A surface crowded with carboxylates and interrupted by tyrosines poses a double problem: a binder must cover the aromatic rings while compensating any charges it shields from water. Such a site, built largely from loops, lies on the plasmid pRiA4b ORF-3 family protein from Kangiellaceae, the target for this ranked series of variants of a 90-residue helical minibinder. All structures and effects of substitution are inferred from computational prediction, not measured.

Target sequence: MSTKTQHMLHLHIELEHLNLPVWRDILIDPNANLEDLHYSIQAIFGWEDYQQHEFQINGKRYGYIDPEGDGDEKWLNEANIAITDVLKNKDDSIEYTYDFADHWHHKITFVGFSDTQSDSYVECIDGKNACPPEDAGGVAGYEHLLNVLRSPNHFEHDEVSTWFGEGFSPNRFSIAEANTSLQDSFSYEDE

Starting binder: DRAERLRTARELLRIARIELWRIVEGDPDALAALHRRVGAIDPELADLLVDAVEDYLRHAPPGLTDRQKYRDLFVGAKALIDEQIIRAGR

Predicted starting complex, target first:
């Protein structure tokens, strides 16, 4: 080949339990760790990292470790775990939860290795439907809000429409916006 | 550079998540911890954050839940961090 080819991990990330399937596919550097994966998920789902998160893998929990914590935390340090340490074979999966009040559960599946001509550390290559906004009230809350939005004569319709904001559609996904968010979220040594 | 500013903002946001939730829960040491931990990175930002938190707590409407107060505080903190660290080139 006359151009550089990057050998990447292809991950499928699905937000669980919604009636509309919400998912994203990414290619990520094979040396990336769980901390990188966390920031990738926040970016591709359009979240602000304002709530807590964890990975649950074979009965163990991984997350952010407060340097000034007193050691009571139940998490292992996500920054010390390479993605390839926990996703080794095609179709292996791990769980990621964001917001312990709203319980946004994700299943992350290793699809395989994929080659790209991109020089990106992480790239979104496909996706479907909009992510629930922050504070939507979990699966039940979001499904209720969507039902109200679809009902123009509902007495709460205008309030809910304003809350979602102009132009919101539960079916909307923009790969360009996802990749802009990913670029904004990561630093590369060569910059 | 941009990479370093993003790393700094991430660290500040993690401190804010921890200490603002502690403040909302009523931990008497949390405001001082917020000031100290942020101040170790950016002393001017630490003063701005503590002033904003104190102003919010004095003027917050009655009846808000802890989650609502935390969200208001975090949104304000993120805006200050973005302004001071990302846009100001620190």
């Amino acid at each position: 080949m006359s151009t550089k080819t990057q050998h990447m991990l292809h991950l499928h990330i699905e937000l669980e339990h919604l009636n509309l399937p919400v998912w994203r596919d990414i290619l990520i550097d094979p040396n990336a760790n769980l901390e990188d994966l966390h920031y990738s998920i926040q970016a591709i789902f359009g979240w602000e990292d304002y709530q807590q998160h964890e990975f649950q893998i074979n009965g163990k929990r991984y997350g952010y470790i407060d340097p000034e914590g007193d050691g009571d935390e139940k998490w292992l340090n996500e920054a010390n775990i390479a993605i390839t340490d926990v996703l080794k074979n095609k179709d292996d999966s791990i769980e990621y939860t964001y917001d312990f009040a709203d319980h946004w559960h994700h299943k992350i599946t290793f699809v395989g290795f994929s080659d790209t001509q991109s020089d990106s550390y992480v790239e979104c290559i496909d996706g479907k439907n909009a992510c629930p906004p922050e504070d939507a009230g979990g699966v039940a809350g979001y499904e209720h809000l969507l039902n109200v939005l679809r009902s123009p004569n509902h007495f709460e319709h205008d309030e809910v429409s304003t809350w979602f904001g102009e132009g919101f559609s539960p079916n909307r996904f923009s790969i360009a916006e996802a990749n802009t968010s990913l670029q904004d979220s990561f630093s590369y040594e060569d910059e | 550079d941009r990479a370093e500013r993003l790393r700094t903002a991430r660290e500040l946001l993690r401190i804010a998540r921890i200490e603002l939730w502690r403040i909302v829960e009523g931990d008497p040491d949390a405001l001082a911890a917020l000031h100290r931990r942020v101040g170790a990175i950016d002393p001017e930002l630490a003063d701005l954050l503590v002033d904003a938190v104190e102003d919010y707590l004095r003027h917050a409407p009655p009846g808000l839940t802890d989650r609502q107060k935390y969200r208001d505080l975090f949104v304000g903190a993120k805006a200050l961090i973005d302004e001071q660290i990302i846009r100001a080139g620190r």

The binder initially presents helices 1, 2 and 4 to the target. Each design is made from the best so far, called the template, and compared with it. Substitutions are always in the binder.

## Design 1: position 10

Leucine in place of Arg10 is flagged for a possible large loss of affinity. In helix 1, the arginine lies against target Tyr39 and hydrogen-bonds to the backbone of target Ser185. Leucine keeps only the ring contact. Binder Leu6 gains packing with target Phe186, but binder Arg2 loses its salt bridge to target Asp184. A purely nonpolar side chain seems ill suited to position 10, and the template stands.

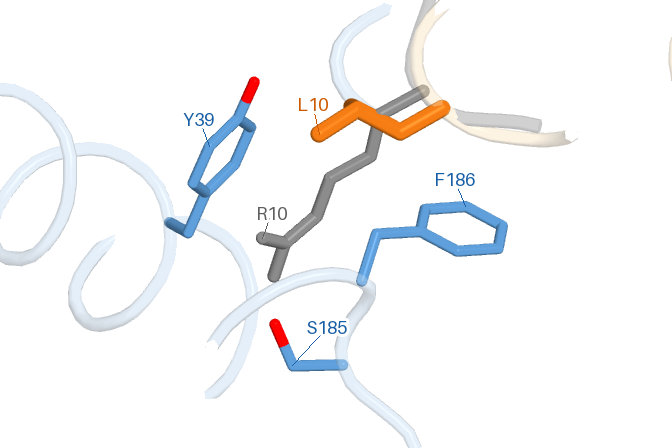
Leucine (orange) in place of binder Arg10 (gray), with target Tyr39, Ser185 and Phe186 (blue). In every panel, a dashed line is a polar contact in that particular model; the discussion ignores those that don't recur across predictions.

## Design 2: positions 14 and 82

The thing to know about asparagine in place of Arg14, with arginine in place of Asp82, is that the pair is predicted to strengthen the interaction. In helix 1, Asn14 gives up a hydrogen bond to target Tyr39 but stays against target Tyr64. In helix 4, where aspartate had no lasting partner, Arg82 hydrogen-bonds to the backbone of target Asp184. Further contacts form with target Glu48, Asp49 and Tyr188. Reversing a negative charge plausibly suits this acidic surface, although neither substitution can be credited alone. Both enter the template.

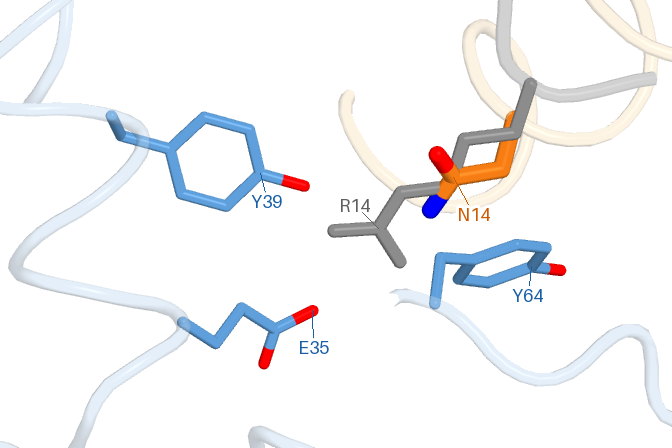
Asparagine in place of binder Arg14, with target Glu35, Tyr39 and Tyr64.

## Design 3: position 3

If tryptophan is engineered in place of Ala3, the target is expected to find the binder a tighter partner. Alanine, near the start of helix 1, makes no stable contact, whereas the indole reaches target Tyr121. Binder Val75 also settles against target Glu48. The added packing may account for the gain, and Trp3 is carried forward.

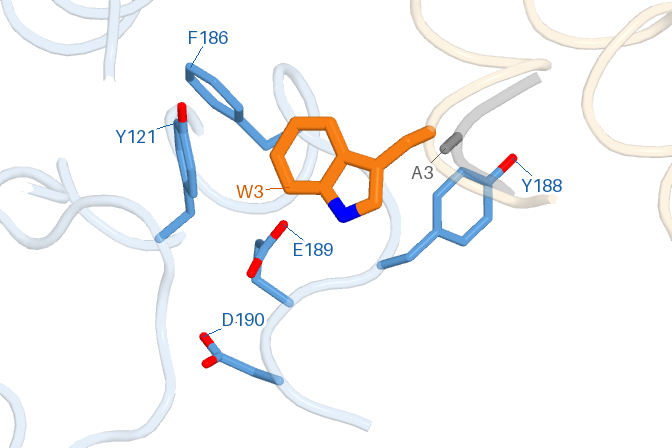
Tryptophan in place of binder Ala3, with target Tyr121, Phe186 and Tyr188.

## Design 4: positions 5 and 14

For the variant with alanine in place of Arg5 and tyrosine in place of Asn14, the modelled interface binds far worse. Alanine loses a glancing contact with target Tyr188. Tyrosine retains target Tyr64, and adds packing with target His53 and a hydrogen bond to target Glu78. These contacts do not explain the decline, which could stem from either helix 1 substitution. Neither is kept.

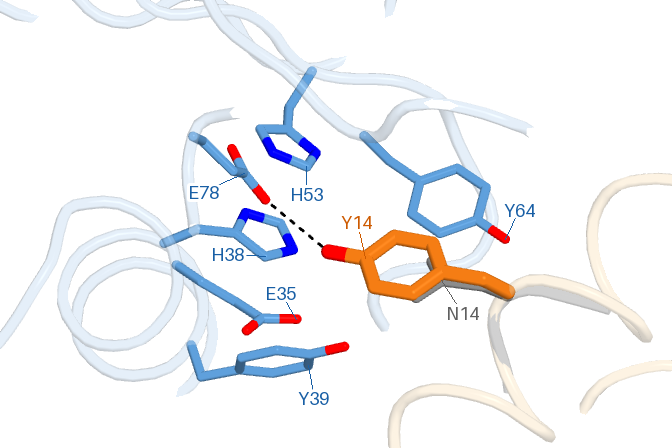
Tyrosine in place of binder Asn14, with target His53, Tyr64 and Glu78.

## Design 5: positions 37 and 74

Relative to the template, asparagine in place of Arg37 and glutamine in place of Phe74 make a far poorer predicted binder. In the template, Arg37 of helix 2 forms salt bridges with target Asp66 and Glu68, while Phe74 of helix 4 covers target Asp49 and Tyr50. The variant cannot be placed reliably on the target, so its contacts are unknown. Losing the charge, the ring or both probably undermines the interface, and the pair is dropped.

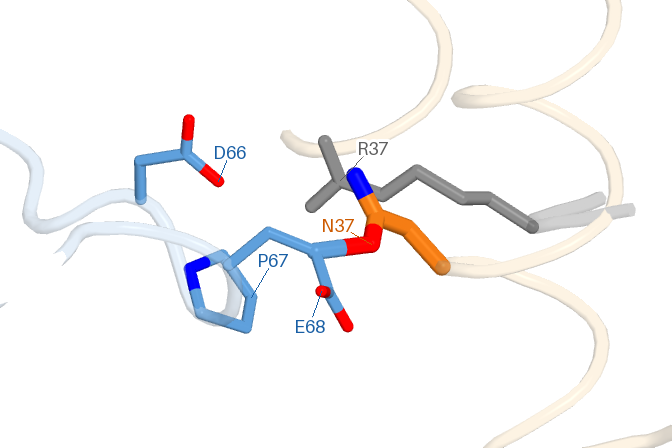
Asparagine in place of binder Arg37, with target Asp66, Pro67 and Glu68.

## Design 6: position 2

Alanine in place of Arg2 is flagged as possibly neutral for predicted affinity. This helix 1 arginine has lacked its salt bridge since design 2, and alanine only grazes target Glu189. Little is lost or gained, so the template is unchanged.

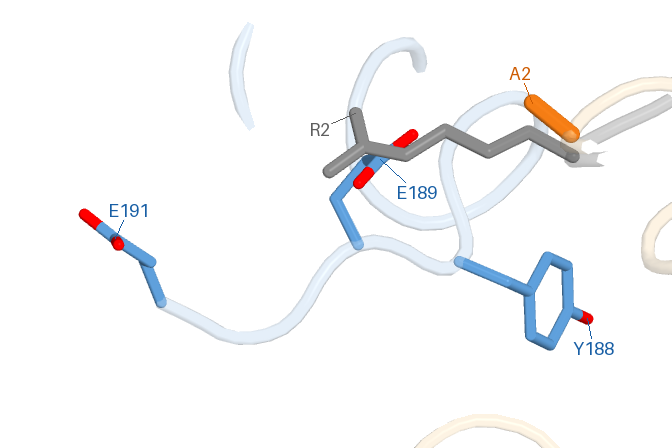
Alanine in place of binder Arg2, with target Tyr188, Glu189 and Glu191.

## Design 7: position 2

The thing to know about leucine in place of Arg2 is that it greatly weakens the computed interaction. Neither side chain holds a persistent contact with the target, so contacts offer no explanation. Nor does loss of charge alone, since alanine is tolerated. Arg2 stays.

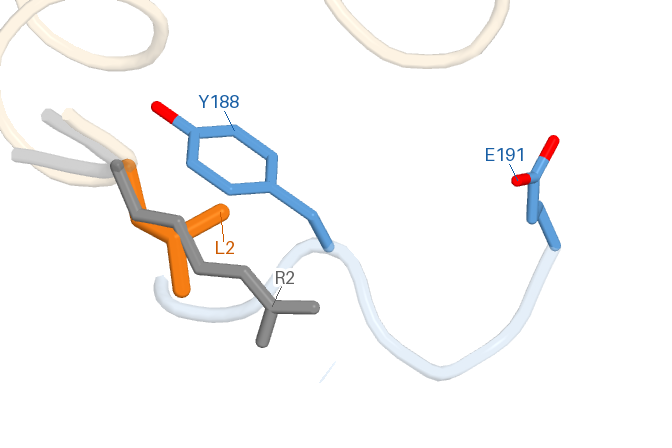
Leucine in place of binder Arg2, with target Tyr188 and Glu191.

## Design 8: position 6

If tyrosine is introduced in place of Leu6, the target is expected to find an essentially unchanged partner. Leucine, in helix 1, rests on target Phe186. Tyrosine does too, while also meeting target Tyr39 and Ser185 and hydrogen-bonding to target Asp36. Other binder residues gain contacts with target Tyr64 and Glu189. The cost of desolvating polar groups may offset these additions, and Leu6 is retained.

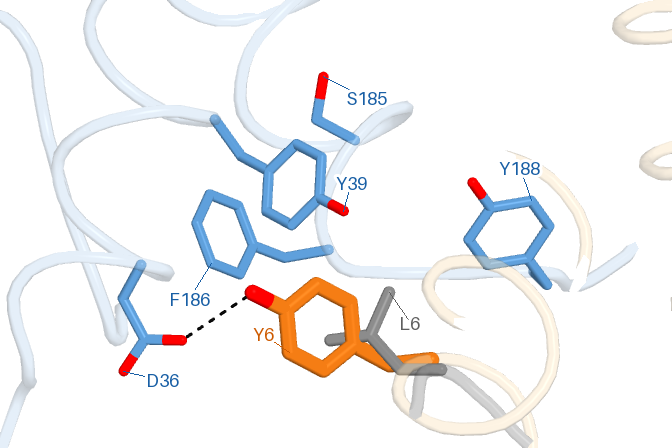
Tyrosine in place of binder Leu6, with target Asp36, Tyr39, Ser185 and Phe186.

## Design 9: positions 3 and 11

For the variant with lysine in place of Trp3 and phenylalanine in place of Glu11, the interface is predicted to bind worse. Helix 1 loses both the indole's contact with target Tyr121 and the glutamate's hydrogen bond to target Tyr64, and neither replacement finds a steady partner. Binder Arg10 trades a salt bridge with target Asp36 for a backbone hydrogen bond to target Ser185, and binder Val75 leaves target Glu48. The cost cannot be apportioned, and neither substitution is adopted.

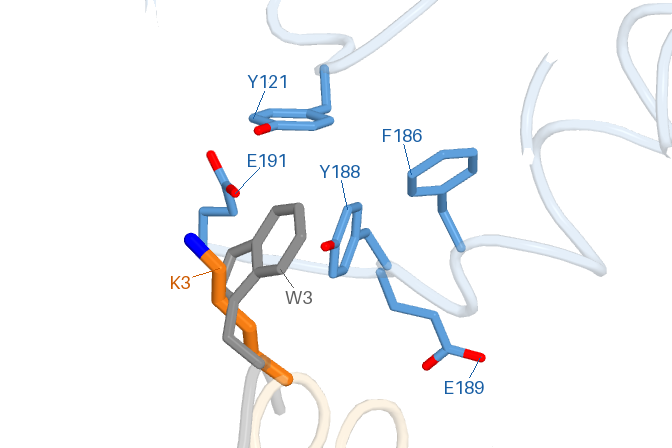
Lysine in place of binder Trp3, with target Tyr121, Phe186 and Tyr188.

## Design 10: position 10

Relative to the template, tyrosine in place of Arg10 makes a poorer predicted binder. It preserves packing with target Tyr39 and hydrogen-bonds to the backbone of target Ser185, but cannot reproduce the salt bridge to target Asp36. Binder Arg7 takes up that carboxylate, apparently without compensating fully. Together with the leucine result, this suggests that position 10 benefits from positive charge. Arg10 remains.

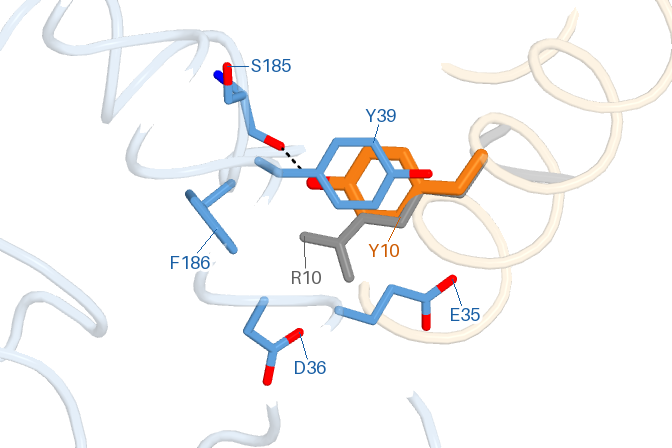
Tyrosine in place of binder Arg10, with target Asp36, Tyr39 and Ser185.

## Design 11: position 70

Methionine in place of Tyr70 is flagged for a possible gain in predicted affinity. The helix 4 tyrosine lies against target Tyr50 and hydrogen-bonds to its backbone. Methionine keeps the packing, and binder Trp21 now bonds to that backbone. Binder Arg5 pairs with target Glu189 and binder Ile18 meets target Tyr64, although binder Arg67 loses its salt bridge to target Asp135. A slimmer, flexible side chain may let its neighbours seat better. Met70 joins the template.

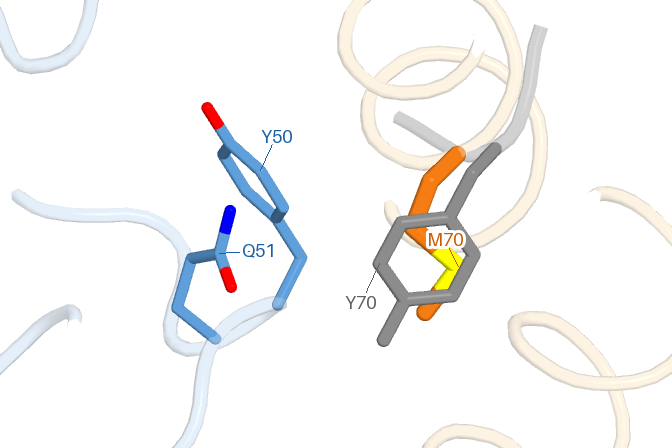
Methionine in place of binder Tyr70, with target Tyr50 and Gln51.

## Design 12: position 17

The thing to know about valine in place of Arg17 is that it leaves the modelled interaction about as strong. From helix 1, arginine makes a salt bridge and a backbone hydrogen bond with target Asp49 and leans on target Tyr50. Valine merely brushes both residues, and binder Arg67 also loses hold of target Tyr50. The contacts do not explain this tolerance, though salt bridges often barely repay their desolvation. The template stands.

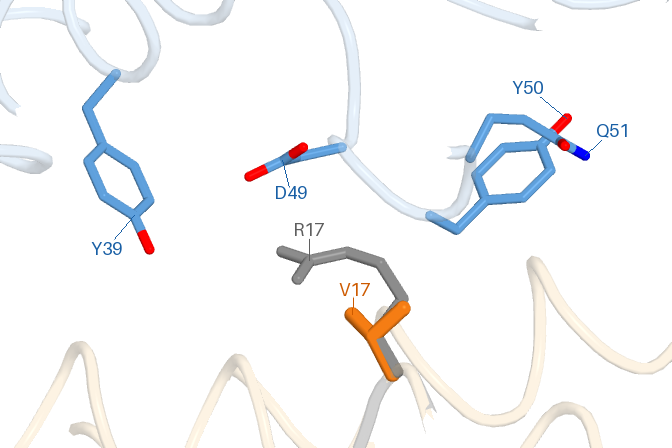
Valine in place of binder Arg17, with target Asp49, Tyr50 and Gln51.

## Design 13: positions 3 and 86

If alanine is put in place of Trp3 and glutamine in place of Ile86, the target is expected to find much the same partner. Position 3 loses target Tyr121. In helix 4, isoleucine lies along target Tyr188, Glu189 and Asp190; glutamine keeps the acidic neighbours and hydrogen-bonds to the Glu189 backbone. Binder Arg2 also meets that glutamate, while binder Arg5 loses a backbone hydrogen bond to target Tyr188. The changes may cancel, or Trp3 may matter less in this template. Neither substitution is kept.

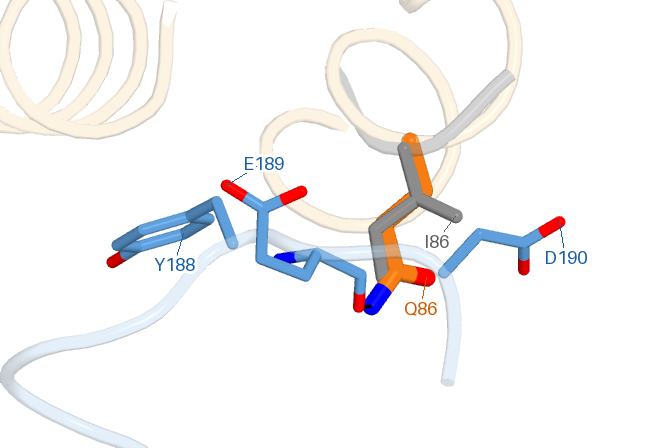
Glutamine in place of binder Ile86, with target Tyr188, Glu189 and Asp190.

## Design 14: positions 3 and 17

For the variant with serine in place of Trp3 and leucine in place of Arg17, the computed interface binds about the same. Serine loses target Tyr121, and leucine keeps target Tyr50 but not Asp49. Binder Arg67 again leaves target Tyr50, while binder Arg82 gains a possibly compensating salt bridge to target Asp184. Neither replaced residue appears indispensable, but the template retains both.

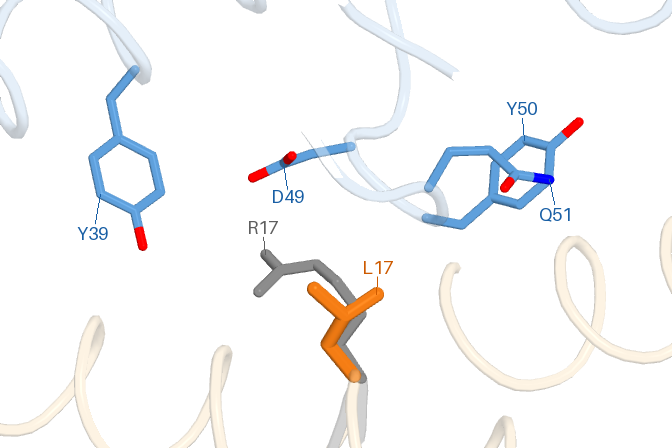
Leucine in place of binder Arg17, with target Asp49, Tyr50 and Gln51.

## Design 15: position 86

Relative to the template, serine in place of Ile86 makes a roughly equivalent predicted binder. Packing along target Tyr188, Glu189 and Asp190 gives way to a hydrogen bond with the Tyr188 backbone, while binder Arg5 loses its own bond there. This acidic loop seems to accept polar and nonpolar partners alike. Ile86 stays.

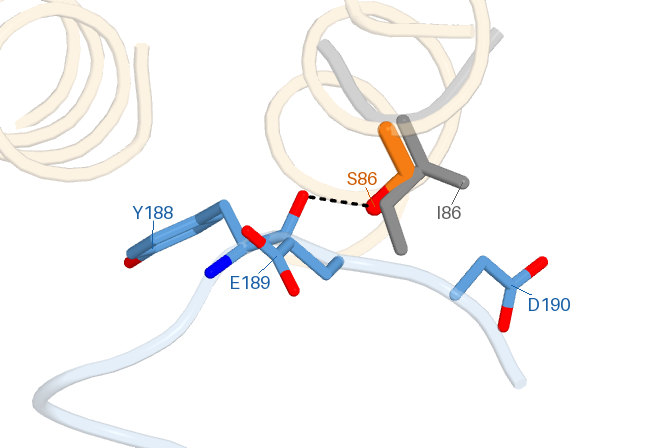
Serine in place of binder Ile86, with target Tyr188, Glu189 and Asp190.

## What the predictions favor

The best overall is design 11, which carries Trp3, Asn14, Met70 and Arg82. It is predicted to bind far better than the starting binder, through a confidently modelled interface.

Final binder: DRWERLRTARELLNIARIELWRIVEGDPDALAALHRRVGAIDPELADLLVDAVEDYLRHAPPGLTDRQKMRDLFVGAKALIREQIIRAGR

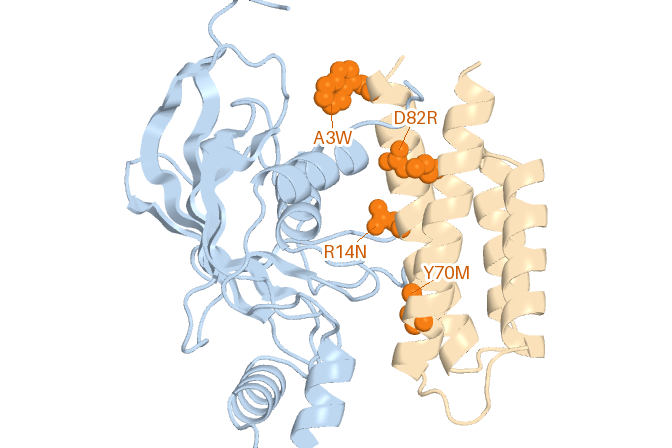
The whole final complex, with the target pale blue, the binder pale orange and side chains that differ from the start as orange spheres.

The predictions favor positive side chains facing the target's carboxylates. The clearest case is binder Arg10, which in the final design pairs with target Glu35 and Asp36 while covering Tyr39. Binder Arg36 and Arg37 engage the target loop bearing Asp66 and Glu68, and binder Arg67, Arg71 and Lys78 add salt bridges from helix 4, although none of these is tested alone. Arg82 is favored in combination with Asn14.

They also favor nonpolar cover for the target's rings: the binder's flexible Met70 and aromatic Phe74 on target Tyr50, its Leu6 on target Phe186 and, less essentially, its Trp3 on target Tyr121. Binder position 17 tolerates aliphatic residues, and position 86 polar ones.

The predictions disfavor leucine or tyrosine at binder position 10 and leucine at position 2, as well as the pairs Ala5 with Tyr14, Lys3 with Phe11, and Asn37 with Gln74. Extra contacts alone do not ensure better predicted binding; the favored binder keeps complementary charge around well-covered aromatic rings.